How can a binder hold on to a helical surface where greasy and charged side chains lie close together? The site on the flagellar protein FliT from Dechloromonas mixes leucine, isoleucine and methionine with polar and acidic residues, and any polar group buried at the interface needs a partner to replace the water it loses. The binder is a nanobody, numbered sequentially along its chain.

Target sequence: MAEKSLLAFFEKLQEISQTMLATREDGNWDQLELLIAARSEMIRNHQDGNYPAPSPVDRQKIRVICENIQRSDKGILEDATEWRDQIRQFILK

Starting nanobody: QVQLVESGGGLVQAGGSLRLSCAASGFTRSITIMAWYRQAPGKEREWVAAIAVVGGLTKYADSVKGRFTISRDNAKNTVYLQMNSLKPEDTAVYYCYVNNGGQYWGQGTQVTVSA

Computed backbone of the complex, before any changes:
């Protein structure tokens, strides 16, 4: 049984975000809309969860994941700021 | 080795129902989207329905809204398409599709709807 961890959550976010980029490059706009909505819902549902504070090592990995997502989002989303605002309590400090 | 195995196709009269299944196996990366496409003779392949694995959000082509339902078994990488109120224009080969950052297609299953 995989324990619920903040790192595991962000690793799943990275997978969805990589799929969003590939889907956009393929021009599959209906799937892209679905993926954007699914990621946003995943983030909202995570905000209601209680995760243990991540270790310093995990915090570093999470920061890198978020930077990678922000970089890829600038090529996809009209307003990447909305995504950043949705998760800033997990990344920004 | 990635495999997508469709089942459930067949011949049905207009107004009838069919349920398609697609079992996905051999994926090493997490599946993100599962979907159904269809292709009628002489036409381009068209999207029918999709489900996001995380959260279960769904999206449908306008031509099938209210008649078709996509669903997924969370414990299995298996996606279903319940097709109700079938019309002759739904006649096509139906393809299972997976997106995990790469795109994967099943072999297809024939659905024939007679008047």
């Amino acid at each position: 049984m995989a324990e619920k961890s903040l790192l595991a959550f962000f690793e799943k976010l990275q997978e969805i975000s990589q799929t969003m980029l590939a889907t956009r490059e393929d021009g599959n706009w209906d799937q892209l809309e679905l993926l954007i909505a699914a990621r946003s819902e995943m983030i909202r549902n995570h905000q209601d969860g209680n995760y243990p504070a991540p270790s310093p090592v995990d915090r570093q990995k999470i920061r890198v994941i978020c930077e990678n997502i922000q970089r890829s989002d600038k090529g996809i989303l009209e307003d990447a700021t909305e995504w950043r605002d949705q998760i800033r309590q997990f990344i920004l400090k | 080795q990635v495999q997508l195995v469709e089942s459930g196709g067949g011949l049905v009269q207009a107004g009838g129902s069919l349920r398609l299944s697609c079992a996905a196996s051999g994926f090493t990366r997490s599946i993100t989207i599962m979907a159904w496409y269809r292709q009628a003779p002489g036409k381009e392949r068209e999207w029918v329905a999709a489900i996001a694995v995380v959260g279960g959000l769904t999206k449908y082509a306008d031509s099938v809204k209210g008649r078709f339902t996509i669903s997924r078994d969370n414990a299995k990488n298996t996606v279903y398409l319940q097709m109700n109120s079938l019309k002759p224009e739904d006649t096509a080969v139906y393809y299972c599709y997976v997106n995990n950052g790469g795109q994967y297609w099943g072999q297809g299953t024939q659905v024939t709807v007679s008047a």

All structures and binding outcomes here are computed, and none comes from an experiment. Each mutant carries one substitution and is compared with the running best, which at first is the starting nanobody.

Problem. The binder's Asn100, in CDR3, only grazes the target's Thr19. What happens when N100A trims it to a methyl group?

Solution. Predicted binding is reduced. Ala100 makes no lasting contact, and the neighbouring Asn99 loses its hydrogen bonds to the target's Thr23 and Gln31. Asn100 probably helps shape the loop that presents its neighbour, and it is retained.

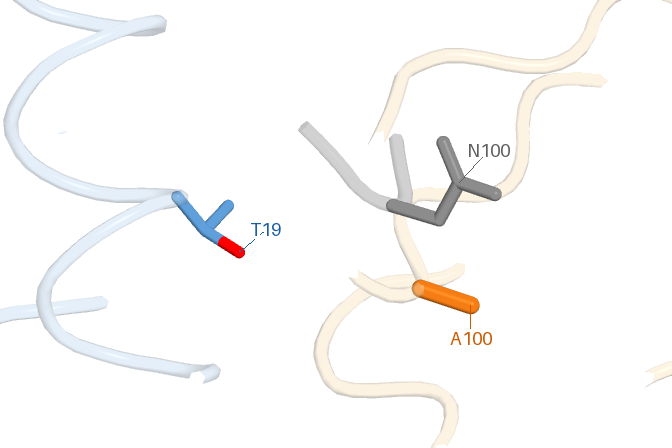
N100A is shown near the target's Thr19, with the old side chain gray, the new one orange and target residues blue. Only one of the repeated predictions is pictured each time, with dashes for its possible hydrogen bonds; the text follows the consensus of the predictions, so the two can differ.

Problem. In the binder's CDR2, Gly55 brushes the target's Glu41. How does G55D, which adds a short acidic side chain, fare?

Solution. The mutant ranks lower and is set aside. Asp55 rests against the target's Ala38 but forms no hydrogen bond. Its carboxylate may be partly shielded from water without gaining a partner in return.

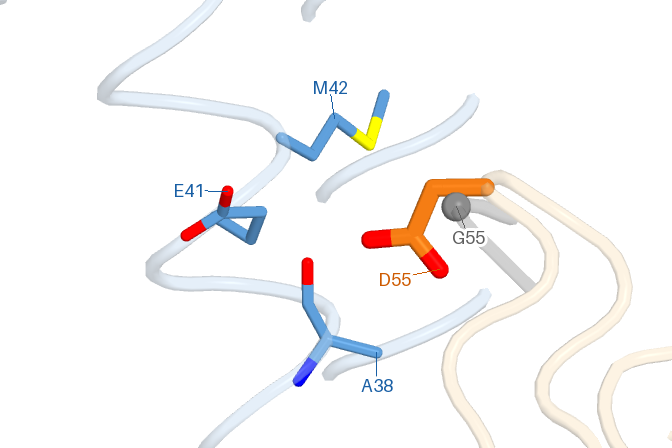
G55D is shown with the target's Ala38, Glu41 and Met42.

Problem. The binder's Thr58, also in CDR2, lies just within reach of the target's Leu34. What does T58L do?

Solution. Leucine reduces predicted binding, so threonine stays. Leu58 touches Leu34 as faintly as before, and the contacts do not explain the loss.

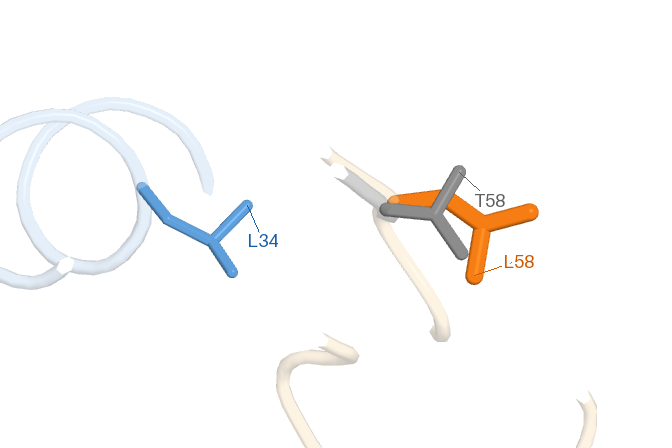
T58L is shown with the target's Leu34.

Problem. T58A shrinks the same threonine, with its faint contact to the target's Leu34. How does this mutant compare?

Solution. Predicted binding is essentially unchanged, and the substitution is not kept. Ala58 also just skims Leu34. Together the two mutants suggest that this side chain adds little to the interface, although the larger leucine carries a cost.

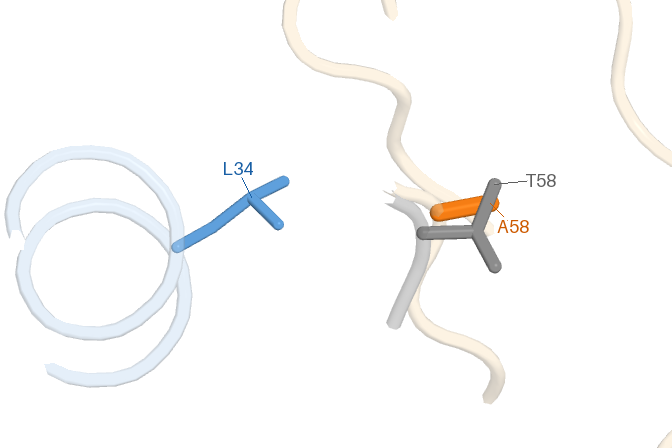
T58A is shown with the target's Leu34.

Problem. The binder's Ile33, in CDR1, nestles against the target's Gln31, Leu34 and Leu35. What follows from the polar substitution I33Q?

Solution. This mutant ranks lower, and isoleucine remains. Gln33 hydrogen-bonds to the side chain and backbone of Gln31 and still lies against Gln31 and Leu35, but it loses Leu34. The binder's Tyr37 also gives up its bond to the target's Asn28, and Tyr97 its hold on Gln31. The new bonds apparently cannot repay the lost hydrophobic contact and the disturbance around them.

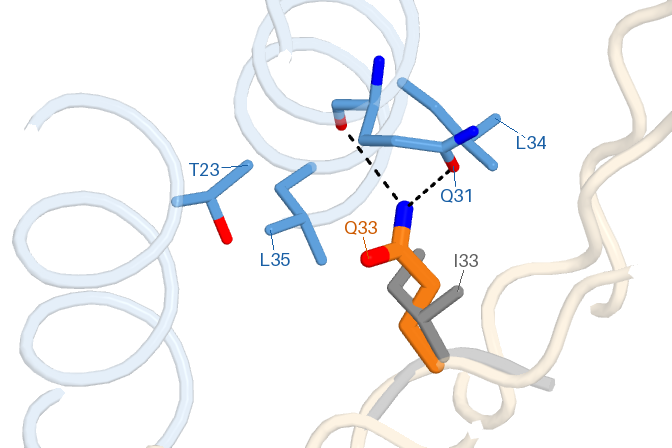
I33Q is shown with the target's Thr23, Gln31, Leu34 and Leu35.

Problem. Return to the binder's Gly55 and its light contact with the target's Glu41. What is the effect of G55E?

Solution. Predicted binding is improved, and this mutant becomes the running best. Glu55 lies along the target's Glu41 and Met42 and hydrogen-bonds to Asn45. Glutamate has the same charge as aspartate, so the likely difference is reach: its extra methylene adds packing and carries the carboxylate to a partner.

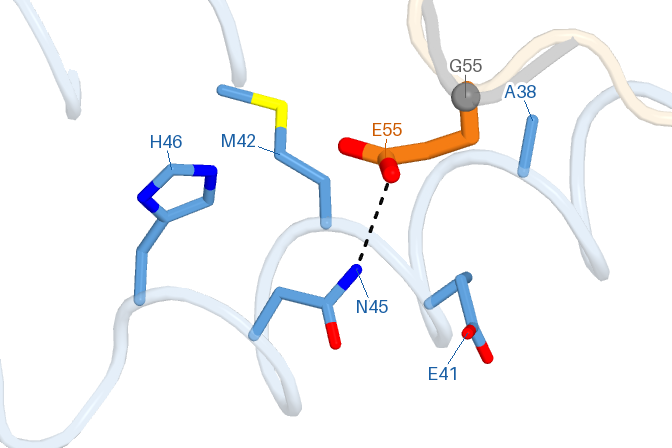
G55E is shown with the target's Ala38, Glu41, Met42, Asn45 and His46.

Problem. The binder's Ser30, in CDR1, hydrogen-bonds to the target's Glu15. How does S30N rank?

Solution. It ranks about level with the running best, which keeps its serine. Asn30 preserves the bond to Glu15 and also leans on that residue. Either small polar side chain seems able to do the job.

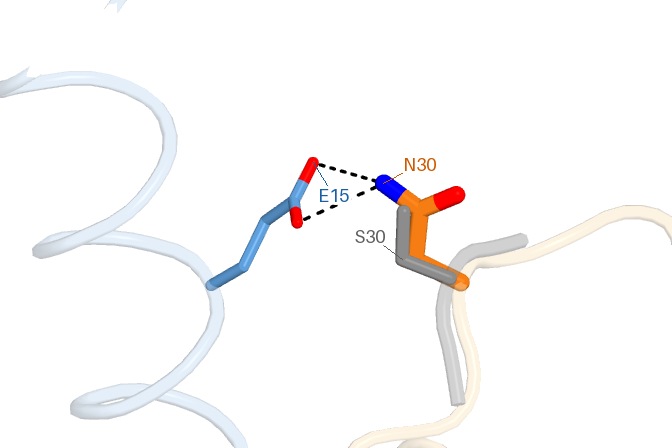
S30N is shown with the target's Glu15.

Problem. In the running best, Thr32 of CDR1 sits against the target's Thr19. T32S removes its methyl group, with what result?

Solution. Predicted binding hardly moves, and the mutant is not adopted. Ser32 stays against Thr19 and hydrogen-bonds to it, which may offset the loss of the methyl.

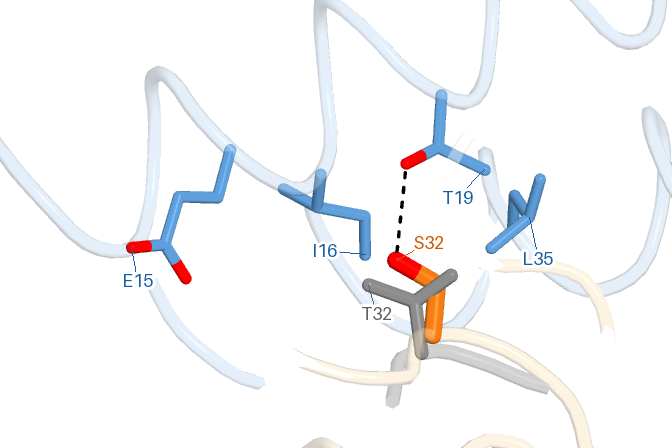
T32S is shown with the target's Glu15, Ile16, Thr19 and Leu35.

Problem. T32I replaces the hydroxyl of that threonine, which abuts the target's Thr19, with an ethyl group. Where does this mutant stand?

Solution. It ranks higher and takes over as the running best, now carrying G55E and T32I. Ile32 keeps the contact with Thr19, and the binder's Ser30 gains a hydrogen bond to the target's Lys12. A larger nonpolar side chain may fit more snugly and settle CDR1. Since serine brings no gain, hydrogen bonding from position 32 looks dispensable.

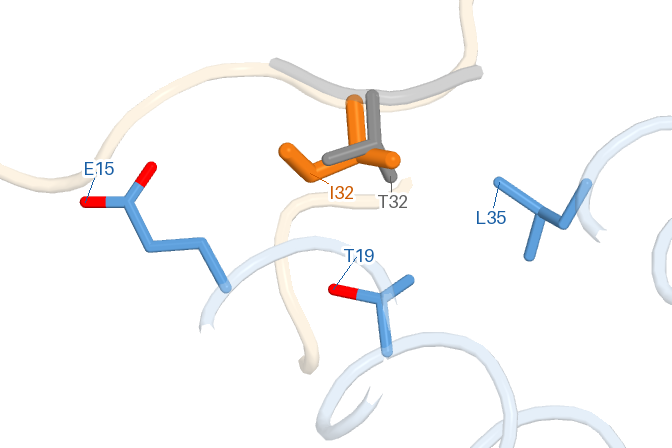
T32I is shown with the target's Glu15, Thr19 and Leu35.

Problem. The binder's Glu55 now lies against the target's Glu41 and Met42 and hydrogen-bonds to Asn45 and His46. With Ile32 in place, what does the reversion E55G do?

Solution. Predicted binding is reduced, so glutamate stays. Gly55 retains only a glancing touch on Glu41. The packing and hydrogen bonds of Glu55 therefore appear to matter in this background too.

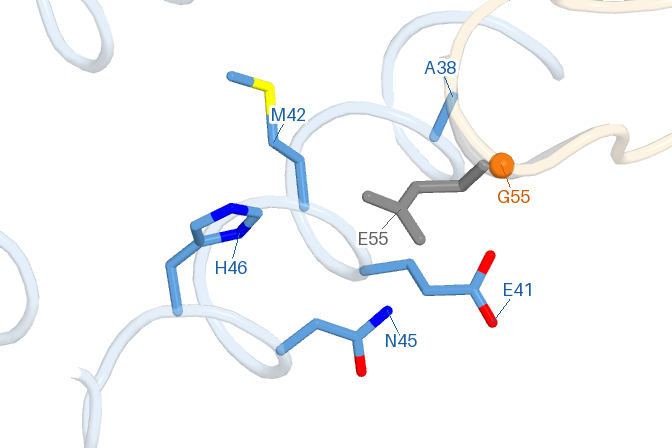
E55G is shown with the target's Ala38, Glu41, Met42, Asn45 and His46.

Problem. The binder's Lys59, in CDR2, forms salt bridges with the target's Asp30 and Glu33 and rests against Asp30 and Leu34. What comes of K59R?

Solution. The ranking is about the same, and lysine is retained. Arg59 keeps the bridge to Glu33 and the contact with Leu34, though it lets go of Asp30. A long, positively charged side chain of either kind seems to suit this acidic spot.

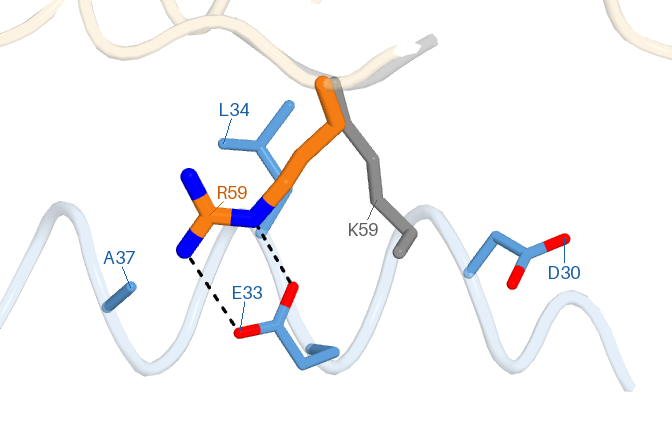
K59R is shown with the target's Asp30, Glu33, Leu34 and Ala37.

Problem. The binder's Ile33 is still seated among the target's Gln31, Leu34 and Leu35. How does I33P fare?

Solution. Predicted binding is sharply reduced, and the mutant is discarded. The modelled complex is too uncertain for its contacts to be read. Proline has less reach than isoleucine, lacks a backbone NH and restricts the chain, so it may both vacate the leucine patch and distort the end of CDR1.

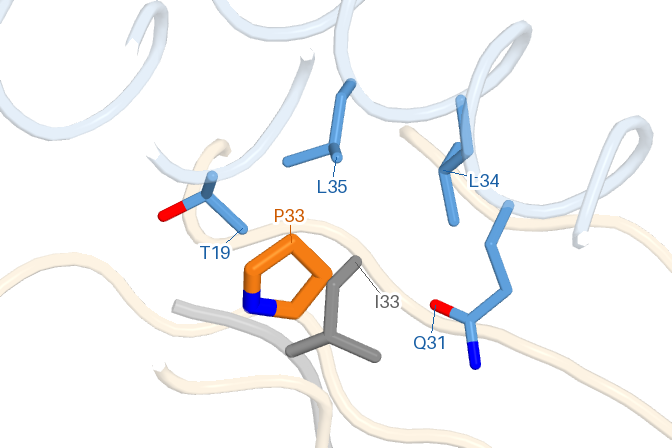
I33P is shown with the target's Thr19, Gln31, Leu34 and Leu35.

Problem. E55Y puts an aromatic ring where the binder's Glu55 meets the target's Glu41 and Met42 and bonds to Asn45 and His46. What is the outcome?

Solution. Tyrosine ranks lower and is not carried forward. It lies against Glu41 and Asn45, but the hydrogen bonds and the Met42 contact are gone. Considered alongside glycine and aspartate, this suggests that the position needs a flexible side chain able to deliver an acceptor to Asn45, which bulk alone cannot replace.

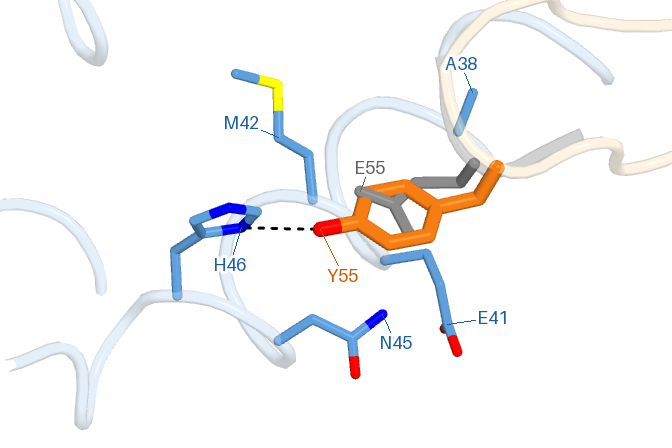
E55Y is shown with the target's Ala38, Glu41, Met42, Asn45 and His46.

Problem. In CDR3, the binder's Asn99 hydrogen-bonds to the target's Thr23 and Gln31. What does N99R, which adds length and positive charge, do?

Solution. Predicted binding is roughly unchanged, so asparagine remains. Arg99 forms a salt bridge with the target's Asp26, lies along Thr19 and Thr23, and keeps the bond to Gln31 but not the one to Thr23. Elsewhere, the binder's Ile32 gains contact with Glu15 while Ile33 loses Leu34. These gains and losses plausibly cancel.

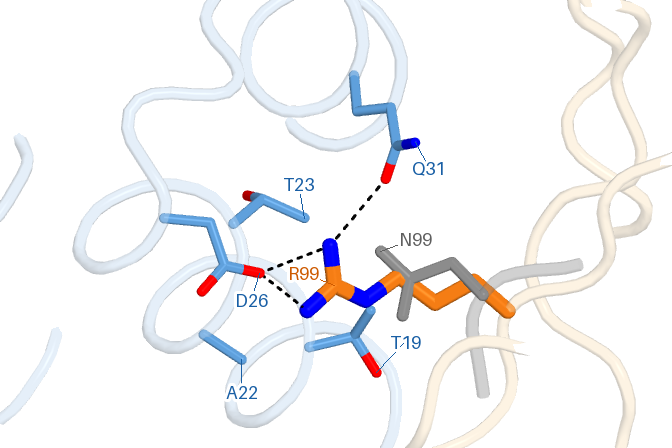
N99R is shown with the target's Thr19, Ala22, Thr23, Asp26 and Gln31.

Problem. The binder's Gln103, further along CDR3, hydrogen-bonds to the target's Asp26. How does Q103R compare?

Solution. Arginine improves predicted binding and joins Glu55 and Ile32 in the running best. Arg103 rests on the target's Ala22 and forms salt bridges with Glu25 and Asp26. The binder's Arg29 also picks up a hydrogen bond to Gln18, while Tyr97 loses its contacts with Gln31. Pairing a positive charge with neighbouring carboxylates probably outweighs that loss.

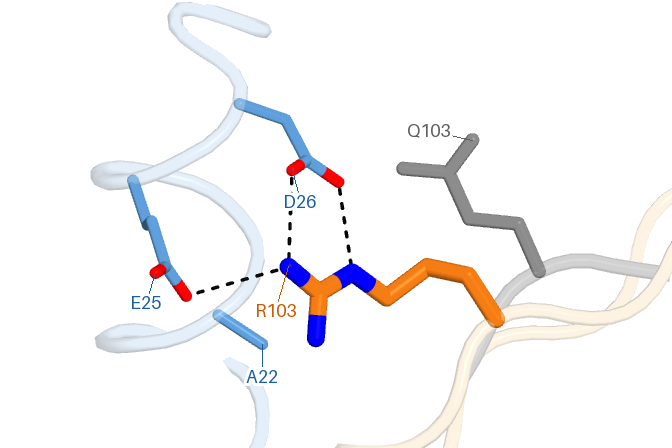
Q103R is shown with the target's Ala22, Glu25 and Asp26.

Problem. The binder's Gly102, in CDR3, has no persistent contact with the target. What is the effect of G102N?

Solution. There is no appreciable change in rank, and glycine is kept. Asn102 also stays clear of the target, which may be why it is tolerated. The backbone of the binder's Gly101 gains a hydrogen bond to the target's Thr19, without evident benefit.

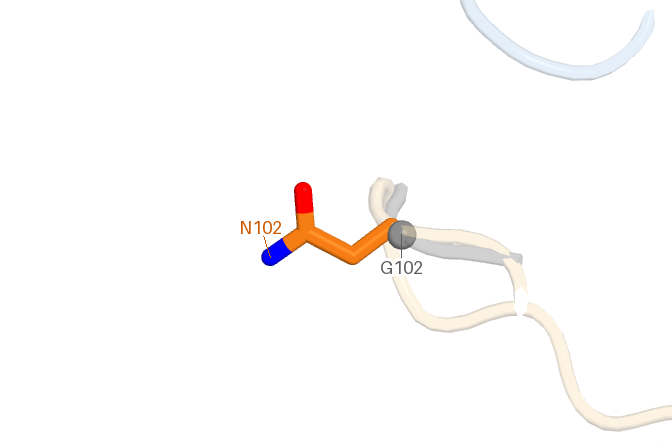
G102N is shown with no target residue close enough to be drawn.

The best design overall combines T32I, G55E and Q103R. It ranks far higher than the starting nanobody, and its interface is predicted with confidence.

Final nanobody: QVQLVESGGGLVQAGGSLRLSCAASGFTRSIIIMAWYRQAPGKEREWVAAIAVVEGLTKYADSVKGRFTISRDNAKNTVYLQMNSLKPEDTAVYYCYVNNGGRYWGQGTQVTVSA

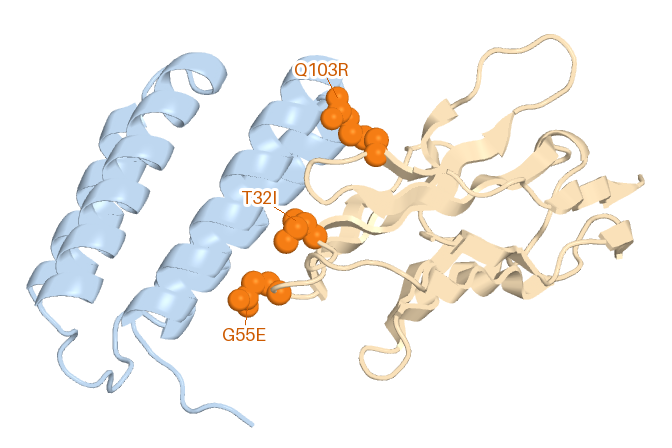
The whole final complex is shown with the target pale blue, the binder pale orange and the side chains that differ from the start as orange spheres.

For this target, the predictions favor a nonpolar centre surrounded by well-matched polar groups. At the centre, the binder's Ile33 covers the target's Gln31, Leu34 and Leu35, and isoleucine is preferred at position 32, against Ile16 and Thr19. The binder's Ala52, Val54 and Leu57 extend the packing over Leu34, Met42, Ala37 and Ala38, though they are untested by substitution.

Around that centre, the predictions favor arginine at binder position 103 for the target's Glu25 and Asp26, lysine or arginine at 59 near Glu33, and glutamate at 55 to reach Asn45. A small hydrogen-bond donor at 30 serves the target's Glu15, and asparagine or arginine at 99 engages Gln31.

They disfavor glutamine and especially proline at binder position 33, glycine, aspartate or tyrosine at 55, and leucine at 58. They also favor keeping Asn100, which hardly meets the target but seems to support a neighbour that does.